Target, a DUF4352 domain-containing protein from Austwickia (possibly one domain of it): MPVTEKSSADDAVYSDKVTIAIEKMTRSKASGQGPGVMSGAPLLSVQVVVRNSSSKPLDLSAVVVSLRYGSPERIAPGSYDAASVDFSGKLQPGAHATATYTFVVPADAGDKVRVVVDIDGSHQPAVFRGMRRS

Starting design, an 85-residue minibinder: SLKEAWRDMRQAYLNLIAAVQEKSEKLKEDFFNFVRKLAEKMKDYPDIHKALLELIEKEGESPEVIVEAAEKVVEEFRKEVEKEQ

Computed backbone of the complex, before any changes:
Amino acid sequence: MPVTEKSSADDAVYSDKVTIAIEKMTRSKASGQGPGVMSGAPLLSVQVVVRNSSSKPLDLSAVVVSLRYGSPERIAPGSYDAASVDFSGKLQPGAHATATYTFVVPADAGDKVRVVVDIDGSHQPAVFRGMRRS
Amino acid sequence: SLKEAWRDMRQAYLNLIAAVQEKSEKLKEDFFNFVRKLAEKMKDYPDIHKALLELIEKEGESPEVIVEAAEKVVEEFRKEVEKEQ
């Protein structure tokens, strides 16, 4: 299946009933803690929810979440500040998991952001365009 | 675990691409520091380990050469993960 591109307000739903949603996107400024992050750098934190409505455990140990911004498109470097929490482990049928990924994204990118969530080799990467407000 | 290392290498690859687009020596240094640490962990996987060492040898090369070598590492990880599934 081709990559499904969604608005960040919409769920990505796979044929096995696994879903991905962007729950929240939050701007902040870096405190300077952690590698690759300078104090005051403009951050965008992305809260991602994966729901496993399939009949099998879903392995989240290889999930990659990335962010692209601007035109022409640029890849945002990931930030390792204290708010970032990766997915891990196996997600049982009927359960959901939440993780937060933080990226360095210039403030002038505005709404020109695309979040890519790549769960595993069995689920095509999901693309979420635009900013999500709670 | 192998899957977590594969995830970590794919994340590092994206940070390498960001380093190239931003012309950031700091992001490039961070990438190679990560790669050197990963190579020490992957000694039990000869194809991955060899690809990581070859990437390390390319640190002084052009961005295109570095990216190509990093893509080889990601591919060697993918192959190994598929064997274990």

The site comprised target strand residues, including Val64, Tyr69 and Asp118, and surrounding loops, notably the stretch from Arg74 to Tyr80. The binder met it mainly through helix 1. At one end, binder Lys3 and Arg10 formed salt bridges with target Asp59 and Asp118. Further along, binder Leu14 and Ile17 lay against target Ile75, and binder Ala18 and Leu27 against Pro77. All structures and outcomes described here were computed, not measured.

The first design, Arg7His/Arg10His/Ala18Ser, had far weaker predicted binding than the start, which remained the running best. Binder Arg7 had rested on target Ala62 and Val63, Arg10 had paired with Asp118, and Ala18 had touched Pro77. No reliable pose emerged. Histidine is shorter than arginine and mostly neutral, while serine adds polarity, so any of these edits could have contributed.

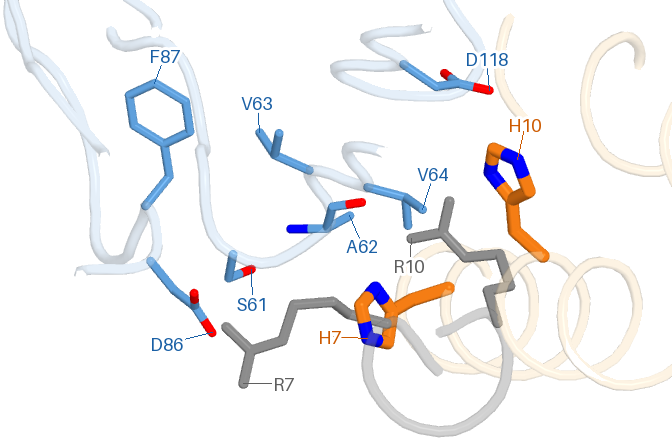
Arg7His and Arg10His near target Ala62, Val63, Val64 and Asp118, with old side chains gray, new ones orange and target residues blue. Only one of the repeated predictions is pictured each time, with dashes for its possible hydrogen bonds; the text follows the consensus of the predictions, so the two can differ.

Trp6Ile/Asp30Gln/Gln85Asn improved predicted binding and became the running best. In helix 2, binder Asp30 had only grazed target Pro35 and Gly36, whereas Gln30 hydrogen-bonded to the Gly36 backbone and packed against Gly36 and Tyr80. Ile6 gave up the tryptophan's contact with target Ala62, and binder position 85 stayed off the interface. Elsewhere, binder Ala18 gained contact with target Ile75, and Arg10 lost a hydrogen bond to the Ala62 backbone. No single edit could be credited.

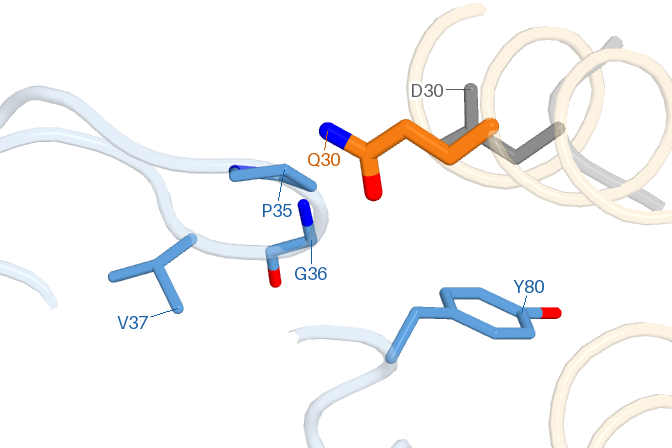
Asp30Gln beside target Pro35, Gly36 and Tyr80.

Predicted affinity decreased with Gln21Tyr. Binder Gln21, in helix 1, had packed against target Arg74 and Ile75, with hydrogen bonds involving the backbone. Tyrosine still touched and hydrogen-bonded to Arg74 but lost Ile75, as did binder Ala18. A flexible amide probably suited the exposed backbone of this loop better than a bulky ring.

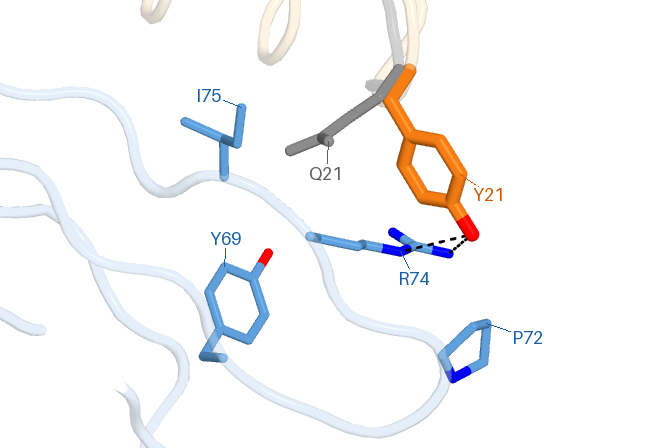
Gln21Tyr with target Tyr69, Arg74 and Ile75.

Ala12Leu/Glu22Asp also reduced predicted binding. Binder Ala12 had lain against target Tyr80, but the larger leucine found no lasting contact. The shorter Asp22 kept the salt bridge to target Arg74 while losing the hydrogen bond to Tyr69, and binder Asn15 stopped packing on target Gly78. The two edits' effects could not be separated.

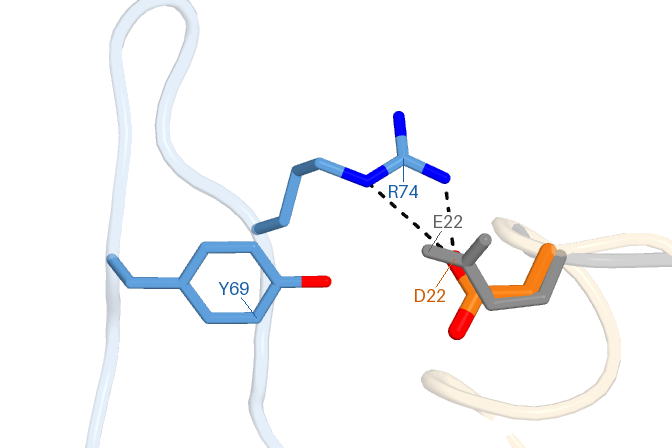
Glu22Asp with target Tyr69 and Arg74.

With Arg10Tyr/Lys26Arg, predicted binding was weaker. Binder Tyr10 still covered target Val64 but, being uncharged, could not keep the salt bridge to Asp118. In helix 2, Arg26 packed against target Met38, which lysine had only brushed. The lost charge pair was a plausible cause, although binder Ala18 also left target Ile75.

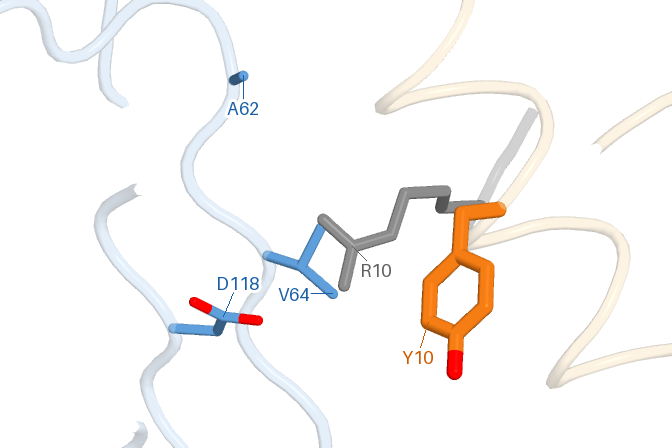
Arg10Tyr with target Ala62, Val64 and Asp118.

Phe31Ala alone sharply decreased predicted affinity. Binder Phe31, in helix 2, had made only glancing contact with target Tyr80, yet without it no dependable complex was modelled. So slight a contact did not explain the loss; the ring may instead have supported the packing of the binder's own helices.

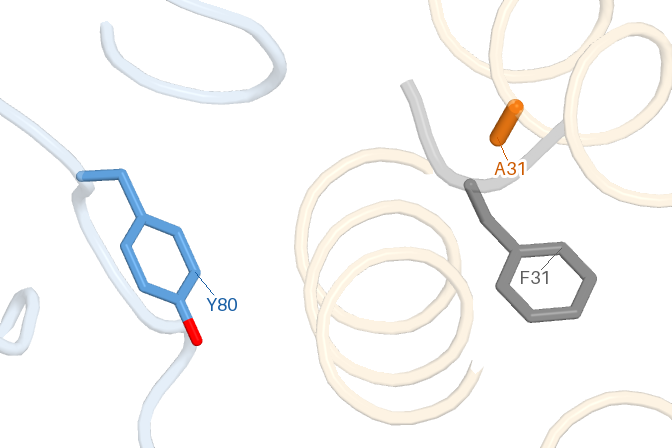
Phe31Ala near target Tyr80.

Arg7His, this time by itself, greatly reduced predicted binding. In the running best, binder Arg7 lay across target Ala62 and Val63, formed a salt bridge with Asp86 and hydrogen-bonded to the Phe87 backbone. The histidine design could not be placed with confidence, probably because it lacked arginine's reach and charge. This edit may therefore have sufficed to cause the first design's loss.

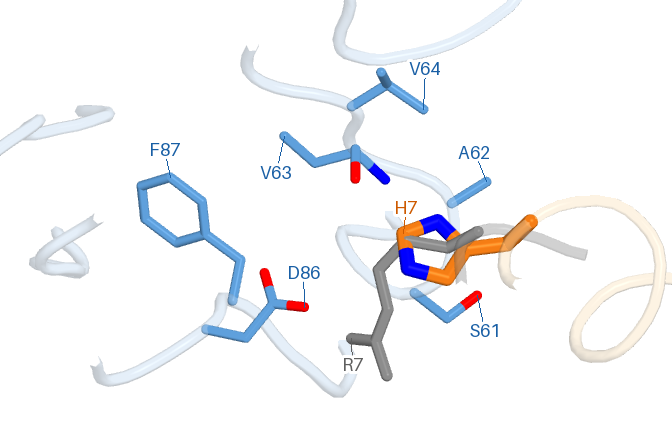
Arg7His with target Ala62, Val63, Asp86 and Phe87.

For Ala18Pro/Gln21Arg, predicted binding was much weaker. Binder Ala18 had nestled against target Ile75 and Pro77, and Gln21 had held Arg74 and Ile75; the new pose was uncertain. Proline tends to disrupt a helix, and Arg21 would bring positive charge close to target Arg74. Either could have been responsible.

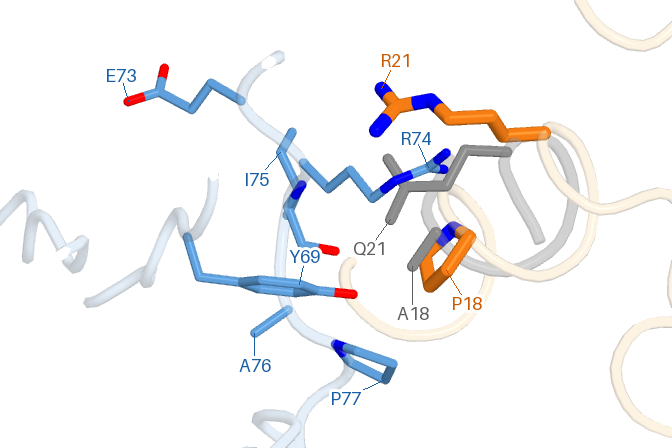
Gln21Arg and Ala18Pro along target Arg74, Ile75 and Pro77.

Predicted affinity fell steeply with Asn15Phe/Ile17Leu/Gln30Asn. Binder Asn15 and Gln30 had hydrogen-bonded to the backbones of target Gly78 and Gly36, respectively, and Ile17 had packed against Ile75. No trustworthy pose remained. Phenylalanine is bulky and cannot make the asparagine's hydrogen bond, making it a likely but untested culprit.

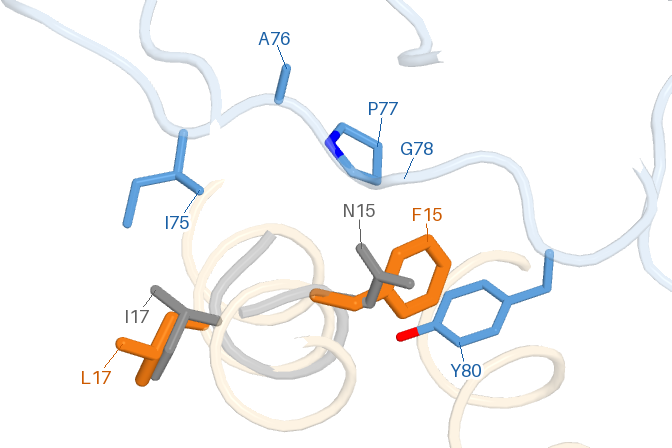
Asn15Phe and Ile17Leu beside target Ile75, Pro77, Gly78 and Tyr80.

Arg10Asn/Phe34Tyr left predicted binding far weaker. Binder Arg10 had spanned target Val64 and Asp118, and Phe34, in helix 2, had met Tyr80. The complex was no longer modelled reliably. Short, neutral asparagine could not replace the salt bridge, consistent with earlier edits at position 10, although the added hydroxyl at position 34 may also have mattered.

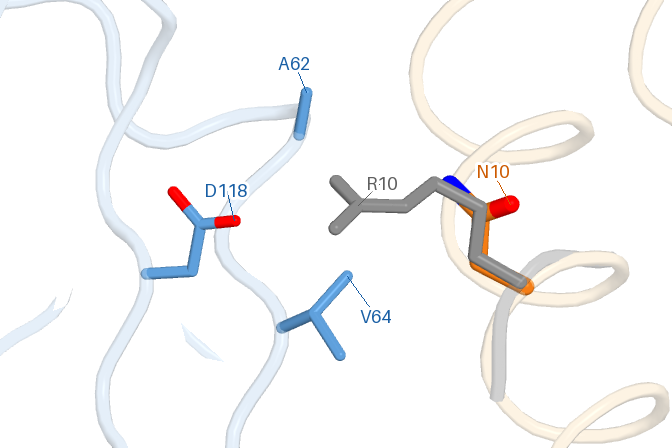
Arg10Asn with target Ala62, Val64 and Asp118.

Gln11Asn/Phe31Leu markedly reduced predicted binding. Binder position 11 exchanged faint contacts with target Val64 and Val65 for one with Tyr80, which Leu31 no longer reached. The binder shifted: its Arg7 left target Val63 and its Ala12 left Tyr80, while its Leu14 met Ser66 and its Arg78 paired with Asp118. Together with Phe31Ala, this suggested a need for the ring at position 31, though Asn11 could have contributed.

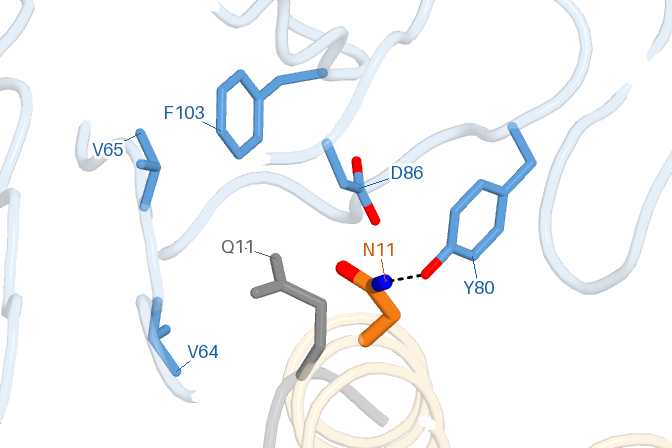
Gln11Asn with target Val64, Val65 and Tyr80.

Predicted affinity increased with Glu22Asp/Gln30Asp, which became the running best. Binder Asp22 again held target Arg74 without bonding to Tyr69, and the restored Asp30 merely grazed Gly36. Binder Ala12 and Asn15 also lost packing against target Tyr80. These losses did not explain the gain, but they showed that the Gln30 contacts were dispensable. They also cast suspicion on Ala12Leu in the earlier design containing Asp22.

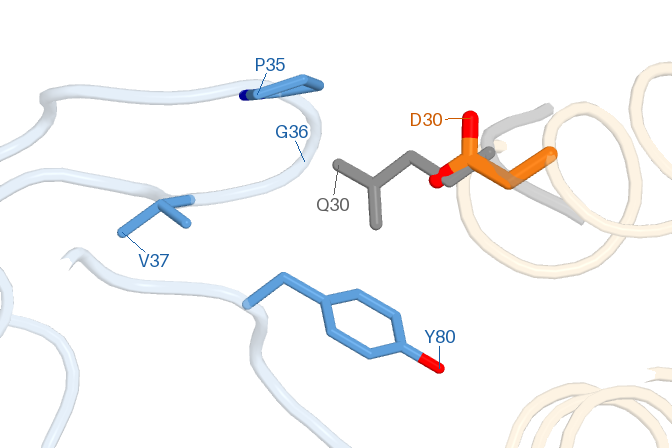
Gln30Asp beside target Pro35, Gly36 and Tyr80.

Arg7Val/Asp22Glu made predicted binding much weaker. Binder Val7 retained target Ala62 but lost Val63 and the hydrogen bond to the Phe87 backbone, while Glu22 kept the Arg74 salt bridge. New contacts from binder Lys3 to target Ser61 and from Asn15 to Tyr80 did not compensate. Given the Arg7His result, losing the long arginine was the likelier cause.

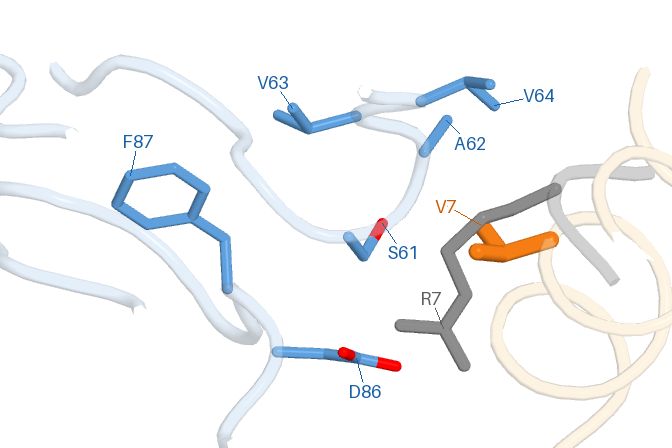
Arg7Val with target Ala62, Val63 and Phe87.

Gln11Arg strengthened predicted binding and was carried into the running best. Binder Gln11 had only skimmed several target residues, whereas arginine packed against Tyr80 and formed a salt bridge with Asp86. Binder Arg7 also paired with Asp86, giving up its hydrogen bond to Phe87. A long, positive side chain apparently suited this spot, where an aromatic ring lay near a carboxylate.

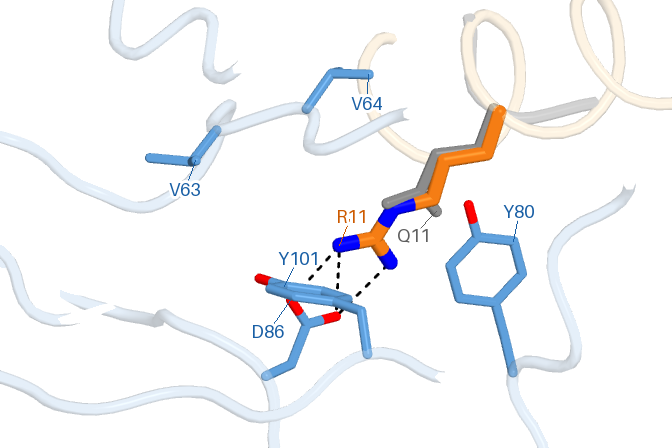
Gln11Arg with target Val64, Tyr80 and Asp86.

Predicted binding was essentially unchanged by Asp22Gln/Asp44Gly/Ser62Lys, and the running best stood. Neutral Gln22 lost the salt bridge to target Arg74, and binder Gln21 lost part of its hold on Arg74 and Ile75. Binder loop positions 44 and 62 had no steady target contact before or after. The salt bridge thus seemed expendable, unless the loop edits offset its loss.

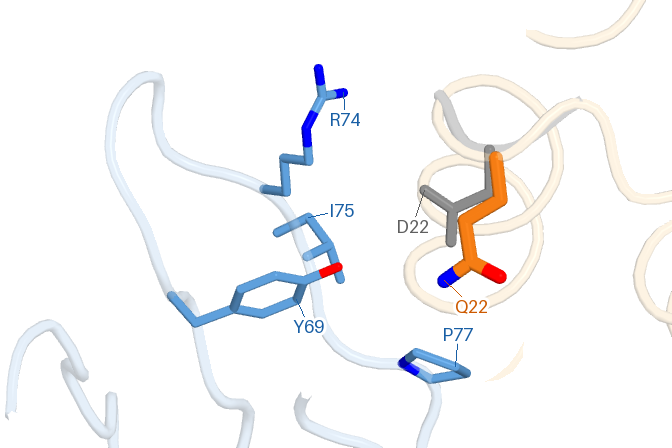
Asp22Gln with target Tyr69, Arg74, Ile75 and Pro77.

Lys37Asn/Glu68Lys left predicted affinity about the same and was not kept. These binder positions, in helices 2 and 4, made no persistent contact with the target in either form, which probably explained why their charges mattered little.

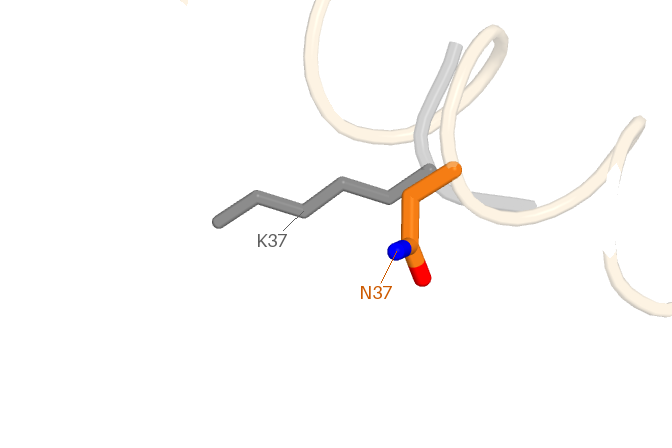
Lys37Asn, with no target residue close enough to be drawn.

The best design overall carried Trp6Ile/Gln11Arg/Glu22Asp/Gln85Asn, with position 30 back at its original aspartate. Its interface was modelled with confidence, and its predicted binding was far stronger than that of the start.

Final design: SLKEAIRDMRRAYLNLIAAVQDKSEKLKEDFFNFVRKLAEKMKDYPDIHKALLELIEKEGESPEVIVEAAEKVVEEFRKEVEKEN

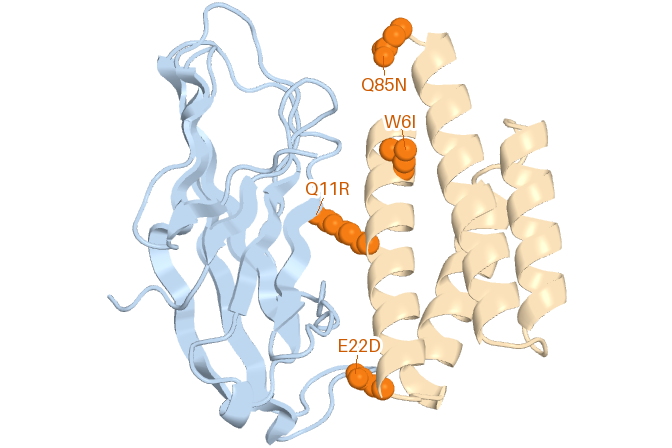
The final complex, with the target pale blue, the binder pale orange and side chains that differ from the start as orange spheres.

For this target, the predictions favored a helix presenting long, positive side chains to the target's aspartates: binder Arg7 and Arg11 at Asp86, Arg10 at Asp118, and the untested Lys3 at Asp59. Further along, the favored design covered target Ile75 and Pro77 with nonpolar Leu14, Ile17, Ala18 and Leu27, and offered the loop backbone the amides of Asn15 and Gln21. Binder Asp22 faced target Arg74, though its charge appeared less important, and Phe31 was worth keeping despite little direct contact. The predictions disfavored shorter or neutral residues at binder position 7, tyrosine at 21 and alanine at 31. Less certainly, because other edits accompanied them, they also argued against neutral residues at 10, bulk at 12 or 15, and proline at 18.